Interviewer: The target is RPR2 from Hepatospora eriocheir, possibly just one domain of it: MKKNNISVLEQINYLYKLAIKFPENKSFIKKIVNLTNHNQIKLGKLKRTICFKCNKVLILNKNLLMNYIKKESGFGLSRKCTECQSEKFYVFRNKK

The starting design is an 89-residue minibinder: MNDMEEVEKMMQELKKMNQEIQEILKEKPLSEEKEVKYILLTSEIQEAFMRLIIVRNMLQDPDGDEEEYRKLFKIAKKEFEEVEKEMKQ

Backbone model:
Amino acid sequence: MKKNNISVLEQINYLYKLAIKFPENKSFIKKIVNLTNHNQIKLGKLKRTICFKCNKVLILNKNLLMNYIKKESGFGLSRKCTECQSEKFYVFRNKK
Amino acid sequence: MNDMEEVEKMMQELKKMNQEIQEILKEKPLSEEKEVKYILLTSEIQEAFMRLIIVRNMLQDPDGDEEEYRKLFKIAKKEFEEVEKEMKQ
Repeated sequence: MKKNNISVLEQINYLYKLAIKFPENKSFIKKIVNLTNHNQIKLGKLKRTICFKCNKVLILNKNLLMNYIKKESGFGLSRKCTECQSEKFYVFRNKK
Repeated sequence: MNDMEEVEKMMQELKKMNQEIQEILKEKPLSEEKEVKYILLTSEIQEAFMRLIIVRNMLQDPDGDEEEYRKLFKIAKKEFEEVEKEMKQ
């Protein structure tokens, strides 16, 4: 663990739960971002579940849309936050 | 059950499990271990769902690469089974 990470990780988990419970309160995700930056913590798997533009948890079938993309270089996925329309593209490399 | 029906069933089950997790996380109290588990499961569900979207589109593509979709489907099945296992614990 890096530095005093147990307490910080506990705070992050609690803030994440609050962000799910109170999705209109953007302060919880903003606080997570501040904690991770200040303490040099990587969110890992949680990172994809957060829209950093509108500071909300992305919930499948509510505010997260995923669409297939077929590209000349391969295939991929679009992940779109329907709250702010922010879209991120994940391209899987072509198989050879 | 054919592959398309299996993919759609798995996708529906992932949506249902995700809804259950959201409800569980709104309830209190949970141990910290259980909270972390359910939070991480939301990410695992999204990964499995993502792969199933890709598989579904490949099954519908007349030019689709059978080797590629079978590989991804195998991965998605494994991810789905792991999520189901975690939900039961």

Where do they meet?

Designer: Mostly along the binder's second helix. Its early turns face the target's helical residues, including Asn13, Tyr16, Lys17, Lys45 and Arg48. Its later turns cover a strand surface formed by the target's Met66, Tyr68, Phe75, Leu77 and Phe92. The binder's first helix reaches the target loop around Ile59 and Asn61.

The structures are computed, and every effect on binding is a judgment from how a prediction model rates the interface, not a measurement. Each mutant is compared with the reference, the best design so far.

Interviewer: How would you rate Ser43Asn as a change to the binder?

Designer: Very harmful, by the prediction. The binder's Ser43, on helix 2, rests against the target's Lys45 and hydrogen-bonds to its backbone. With asparagine, the model cannot place the binder reliably. I infer that so close to the target's main chain there is little room for a larger side chain.

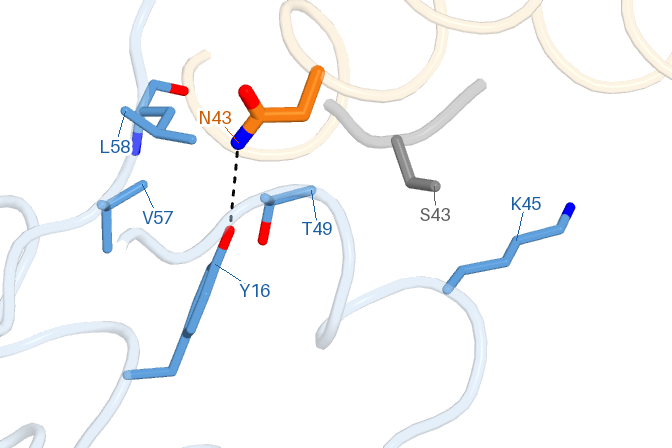
Ser43Asn near the target's Lys45 and Thr49, with the old side chain in gray, the new one in orange and target residues in blue. Each close-up shows one of several predicted models, with close polar atoms joined by dashes; the text follows the consensus of the predictions, so the two can differ.

Interviewer: If Met50Phe + Ile54Tyr were built, would it beat the reference?

Designer: Probably not; it is predicted to fall short. Further along helix 2, Met50 contacts the target's Leu77 and Phe92, while Ile54 contacts its Phe75 and Phe92. The mutant has no dependable docked position. Two rigid rings may crowd this hydrophobic patch, though I cannot separate their effects.

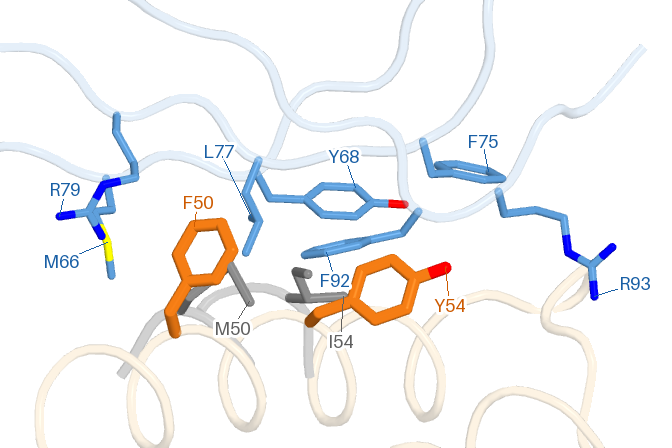
Met50Phe + Ile54Tyr with the target's Met66, Tyr68, Phe75, Leu77 and Phe92.

Interviewer: Would Thr42Lys + Ile54Ala disrupt binding?

Designer: Yes, severely, in the prediction. Thr42, on helix 2, only grazes the target's Tyr16 and Thr49, and lysine puts a long, charged chain there. Alanine removes most of the side chain that meets the target's Phe75 and Phe92. Either could explain why the model finds no convincing complex.

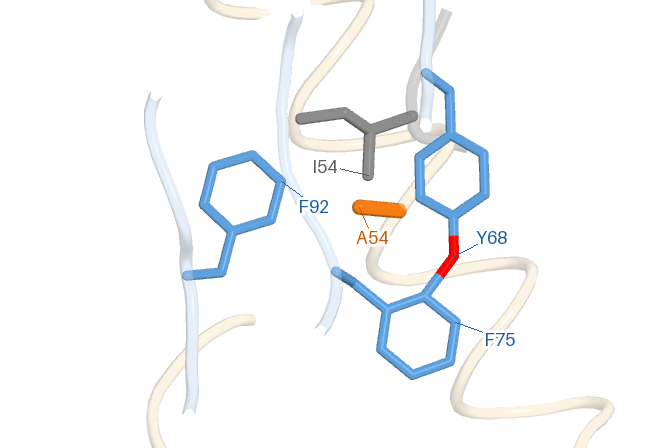
Ile54Ala with the target's Tyr68, Phe75 and Phe92.

Interviewer: What is your rating of Lys28Trp?

Designer: Most likely neutral for binding. This binder loop residue just brushes the target's Lys17, and tryptophan does the same. A large hydrophobic ring seems to offer little without a surface to settle against.

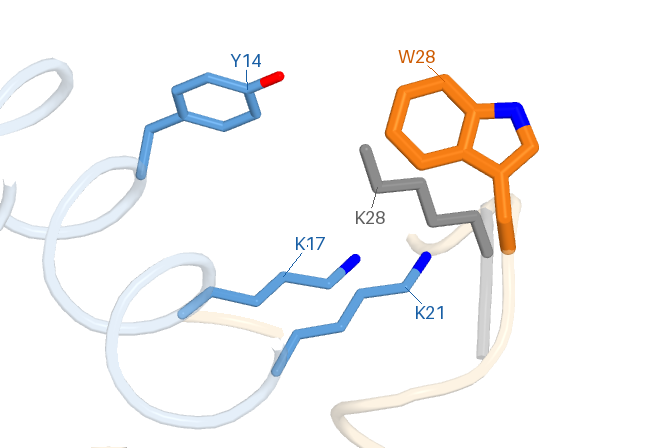
Lys28Trp near the target's Tyr14, Lys17 and Lys21.

Interviewer: Would Met50Trp alone outdo the reference?

Designer: Probably not; predicted binding is weaker. The flexible methionine fits against the target's Leu77 and Phe92, whereas tryptophan leaves the binder's placement uncertain. With this position isolated, the likely lesson is that shape matters as well as hydrophobicity.

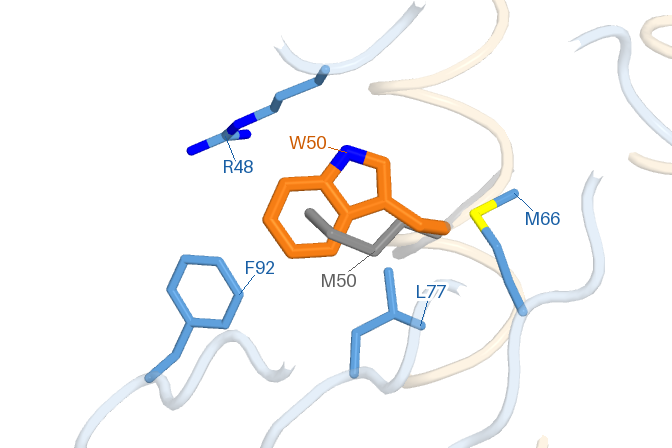
Met50Trp with the target's Arg48, Met66, Leu77 and Phe92.

Interviewer: Does Glu35Lys interfere with binding?

Designer: Yes, it is predicted to. Glu35, early in helix 2, lies against the target's Lys17 and forms a salt bridge with it. The mutant does not dock with any certainty, plausibly because one positive charge now faces another.

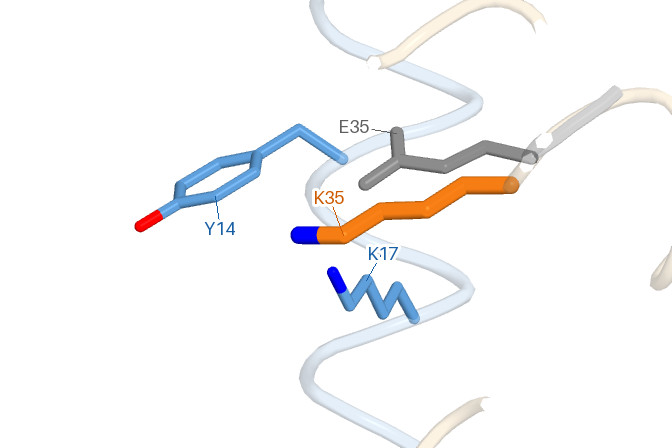
Glu35Lys, laid onto the earlier design's pose, near the target's Tyr14 and Lys17.

Interviewer: How do you rate Glu44Arg + Leu72Phe?

Designer: Neutral, most likely. Glu44, on helix 2, has a salt bridge to the target's Lys45, and Leu72, on helix 3, lightly touches its Phe75. Neither replacement holds a lasting contact. The binder's Ser43 also stops resting against Lys45, while its Gln46 gains the target's Thr49. That salt bridge appears dispensable.

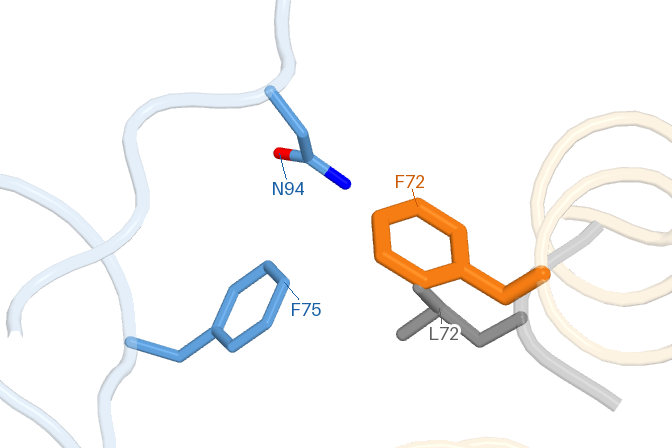
Leu72Phe near the target's Phe75 and Asn94.

Interviewer: Would a Glu67Asp mutant bind better than the reference?

Designer: Probably not; they are predicted to be even. Neither acid at this helix 3 position keeps contact with the target, so shortening the side chain changes little.

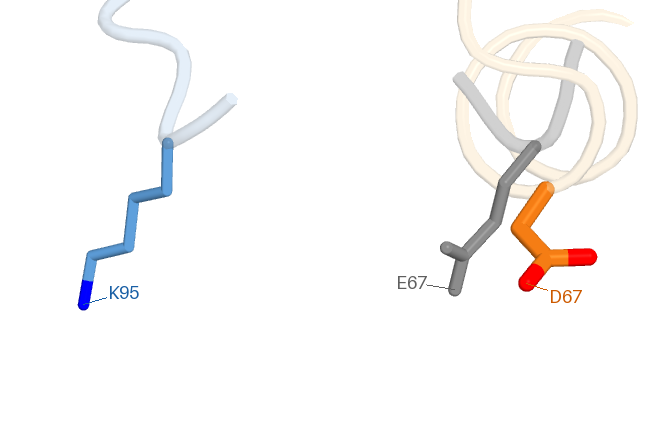
Glu67Asp with the target's Lys95.

Interviewer: Would Ile54Arg + Leu72Gln upset binding?

Designer: Yes, the prediction is worse. Both mutations put polar groups where hydrophobic ones face the target's Phe75, and the model no longer settles on a bound arrangement. I suspect position 54, since isoleucine has the more substantial contact, but the pair does not establish that.

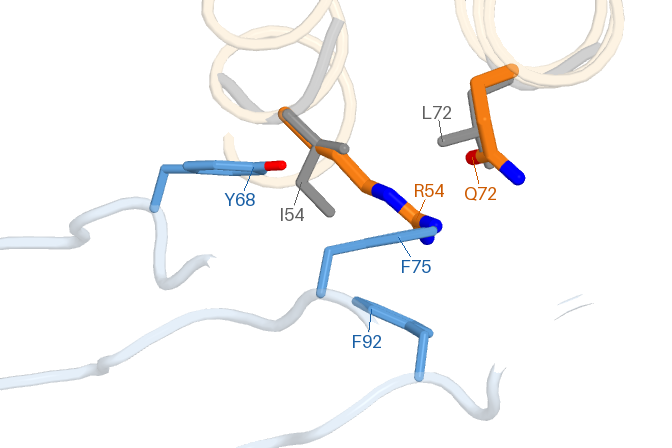
Ile54Arg + Leu72Gln, laid onto the earlier design's pose, with the target's Tyr68, Phe75 and Phe92.

Interviewer: Give me your rating of Ile53Val.

Designer: Computed to be about neutral. Ile53, on helix 2, reaches the target's Met66, Tyr68 and Leu77, and the shorter valine keeps only Leu77. Meanwhile the binder's Asn18 gains a hydrogen bond to the backbone of the target's Leu60, which may compensate. The starting design remains the reference.

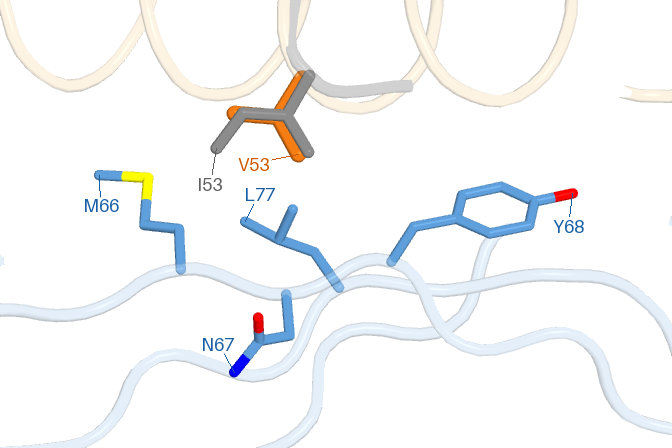
Ile53Val with the target's Met66, Tyr68 and Leu77.

Interviewer: Suppose Gln22Phe were made. Would it surpass the reference?

Designer: Most likely, yes. Gln22, on helix 1, contacts the target's Ile59, and phenylalanine extends that to Ile20 and Val57. The ring presumably covers this hydrophobic cluster better than a polar amide can. Elsewhere, the binder's Met50 trades the target's Phe92 for Met66, and the binder's Met58 leaves Phe75. This mutant becomes the reference.

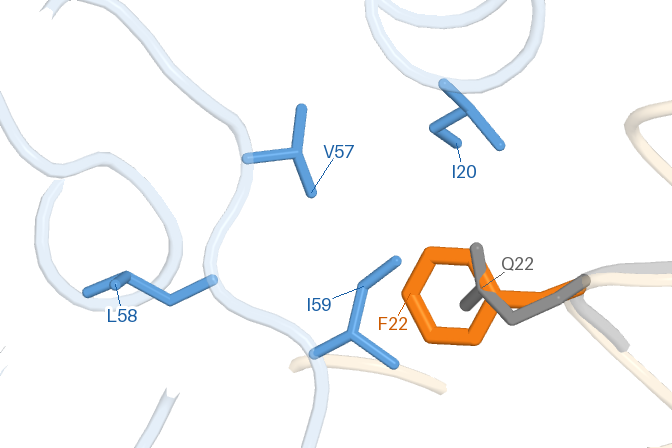
Gln22Phe with the target's Ile20, Val57, Leu58 and Ile59.

Interviewer: Would Gln46Asn disrupt binding?

Designer: Yes, binding is predicted to suffer. Gln46, midway along helix 2, touches the target's Leu64 and hydrogen-bonds to its Arg79 and Leu58 backbone. Asparagine keeps only the Arg79 bond, and the binder's Ser43 loses its bond to the target's Lys45 backbone. In this setting, the shorter reach seems to cost contacts without replacing them.

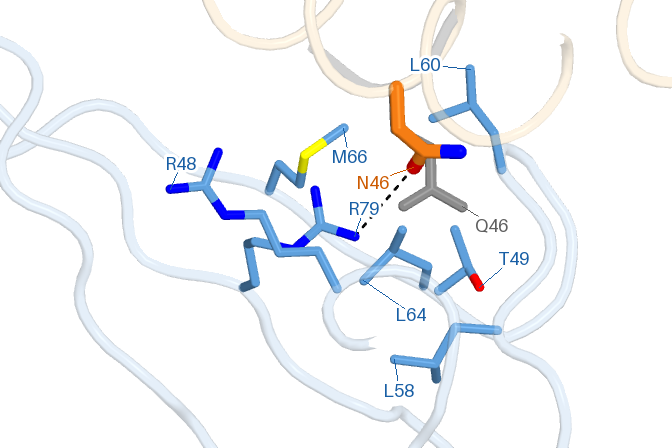
Gln46Asn with the target's Leu58, Leu60, Leu64 and Arg79.

Interviewer: How does Lys15Leu + Ser43Ala rate?

Designer: Beneficial, according to the model. On helix 1, leucine retains lysine's contact with the target's Asn61 and adds Leu60, a natural hydrophobic partner. Alanine stays against the target's Lys45 without the hydrogen bond, and the binder's Gln46 gains the target's Thr49. I cannot divide the credit, but position 43 seems to need smallness more than a hydroxyl. Both mutations join the reference.

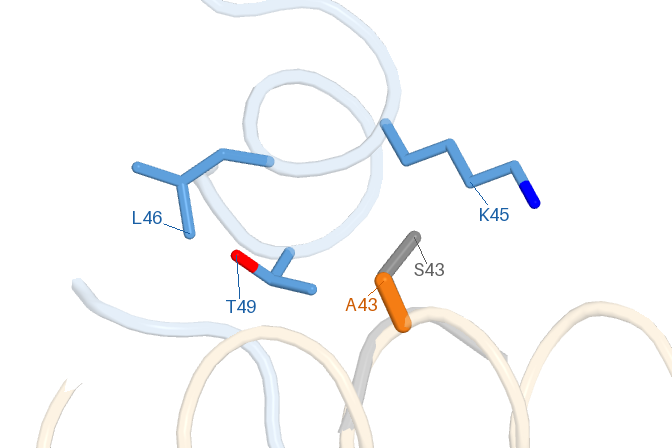
Ser43Ala with the target's Lys45, Leu46 and Thr49.

Interviewer: Would Glu35Thr + Gln46Asn beat that reference?

Designer: Most likely, yes. Threonine still touches the target's Lys17, without the salt bridge. Asparagine keeps the bond to the target's Arg79 and meets Leu60, giving up Thr49, Leu58 and Leu64. Nearby, the binder's Leu25 and Lys26 gain the target's Lys17 and Ile20, respectively. The binder's Glu32 gains a hydrogen bond to the target's Asn13, while its Lys28 backbone loses one to Lys17. Both mutations carry forward.

Gln46Asn fares worse alone in the earlier design, so either its setting matters or threonine outweighs it. The result also suggests that Glu35Lys suffers from repulsion more than from losing the salt bridge.

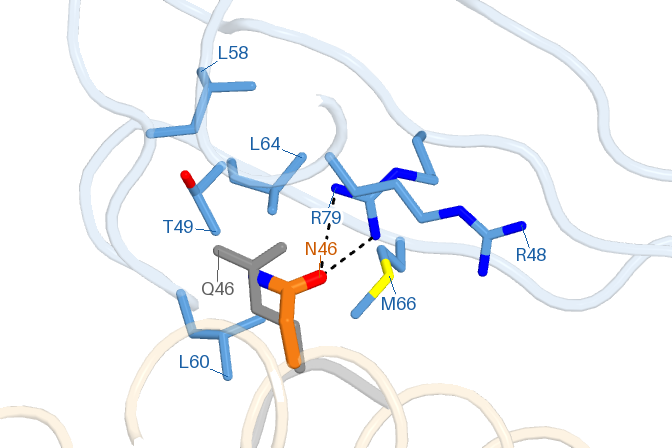
Gln46Asn with the target's Thr49, Leu58, Leu60, Leu64 and Arg79.

Interviewer: Does Glu47Asp disturb binding?

Designer: No, predicted binding looks undisturbed. Glu47, on helix 2, lies against the target's Lys45 and Arg48, forming a salt bridge with Arg48. Aspartate keeps just the bridge, which may be the part that counts. The reference retains glutamate.

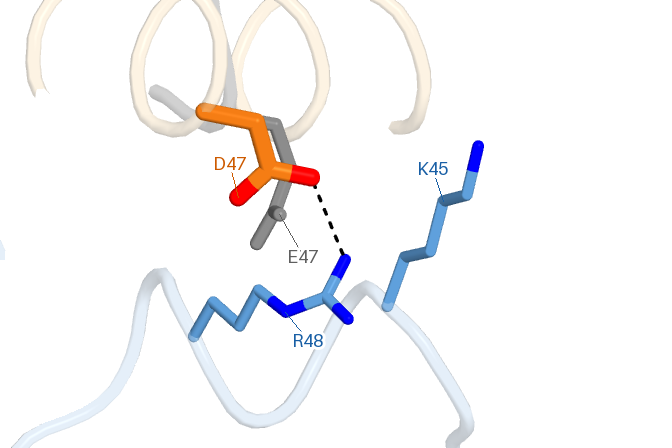
Glu47Asp with the target's Lys45 and Arg48.

Interviewer: What rating does Asn57Ile get?

Designer: Harmful, most likely. Both side chains, late in helix 2, sit against the target's Tyr68, so the contacts do not explain the decline.

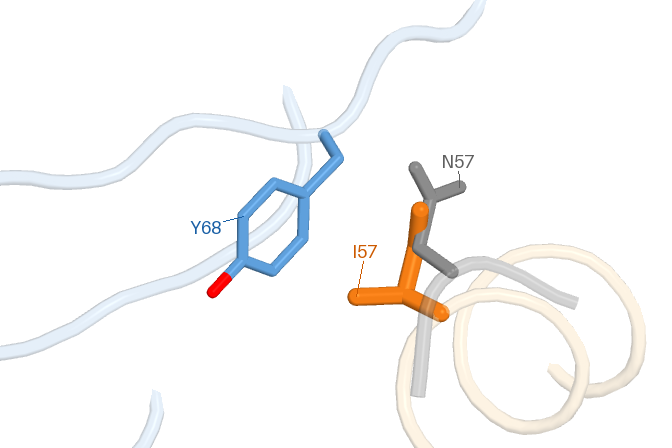
Asn57Ile beside the target's Tyr68.

Interviewer: Would Val36Ala come out ahead of the reference?

Designer: Yes, it is expected to bind better. Valine at this early helix 2 position now only skims the target's Asn13, as does alanine. The binder's Glu32 loses its bond to Asn13, and its Glu44 loses the bridge to the target's Lys45, so the contacts offer no reason for the gain. Alanine's greater preference for helices is one possibility. This is the new reference.

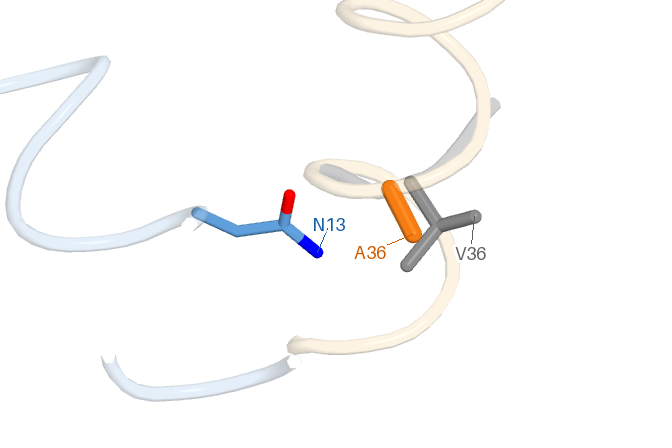
Val36Ala beside the target's Asn13.

Interviewer: Would Thr42Asn weaken binding?

Designer: No, it looks about unchanged in the prediction. Asparagine turns a glancing contact into a hydrogen bond with the target's Tyr16. The binder's Asn18 and Asn46 gain contact with the target's Leu60, and the Glu44 salt bridge returns, but Asn46 loses its bond to the target's Arg79. These shifts may cancel, and threonine stays.

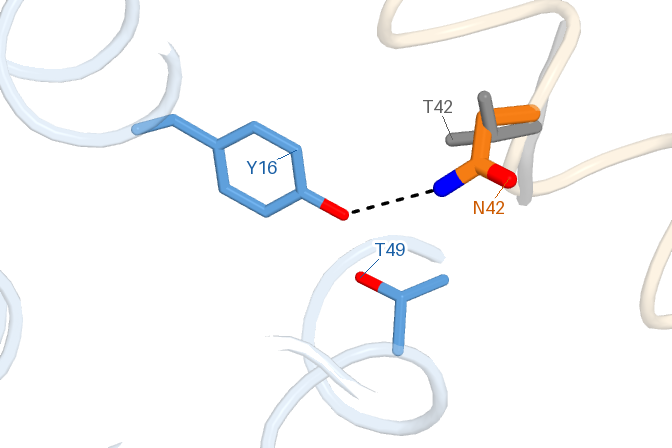
Thr42Asn with the target's Tyr16 and Thr49.

Interviewer: How would you rate Ile39Phe?

Designer: Most likely harmful. Ile39, on helix 2, nestles against the target's Asn13, Tyr16 and Leu46. Phenylalanine keeps those and adds Lys17, and the binder's Glu32 regains its bond to Asn13. However, the binder's Asn46 loses its bond to the target's Arg79. Perhaps the ring nudges the helix out of its preferred seat; extra contacts need not mean a better fit.

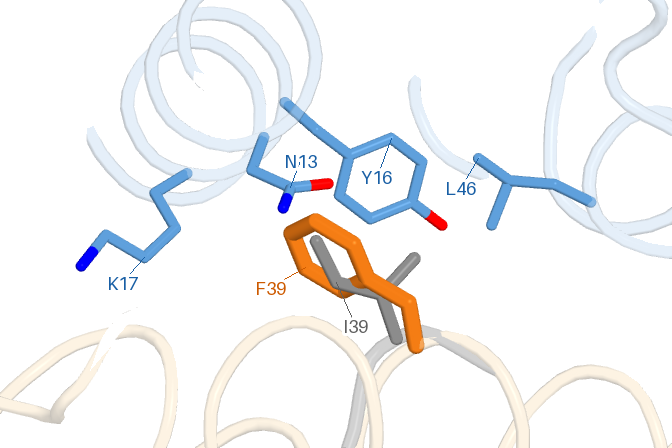
Ile39Phe with the target's Asn13, Tyr16, Lys17 and Leu46.

Interviewer: Which design is best overall?

Designer: The one carrying Lys15Leu + Gln22Phe + Glu35Thr + Val36Ala + Ser43Ala + Gln46Asn. It is predicted to bind far better than the start, with a confidently modelled interface. Its sequence is: MNDMEEVEKMMQELLKMNQEIFEILKEKPLSEEKTAKYILLTAEINEAFMRLIIVRNMLQDPDGDEEEYRKLFKIAKKEFEEVEKEMKQ

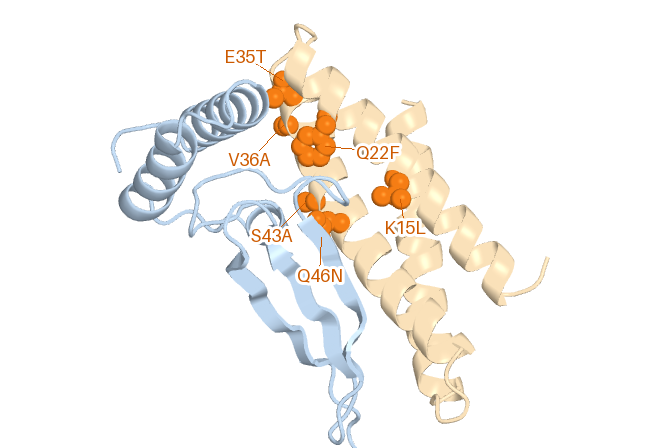
The whole final complex, with the target in pale blue, the binder in pale orange and side chains that differ from the start as orange spheres.

Interviewer: What does this target want from a binder?

Designer: The predictions favor hydrophobic side chains sized to each patch. On helix 1, that means Phe22 against the target's Ile20, Val57 and Ile59, with Leu15, tested only in a pair, beside its Leu60. On helix 2, it means Ile39 against the target's Tyr16 and Leu46, and Met50, Ile53 and Ile54 across its strand surface, with valine tolerated at 53.

They also favor small residues at binder positions 36 and 43, an acid at 47 facing the target's Arg48, an amide at 46 reaching its Arg79, and asparagine over isoleucine at 57.

They argue against bulky rings at 39 and 50, a larger side chain at 43, and a positive charge at 35 opposite the target's Lys17. Ile54 is best left alone, since every mutant replacing it is predicted to bind worse, although each also carries another mutation.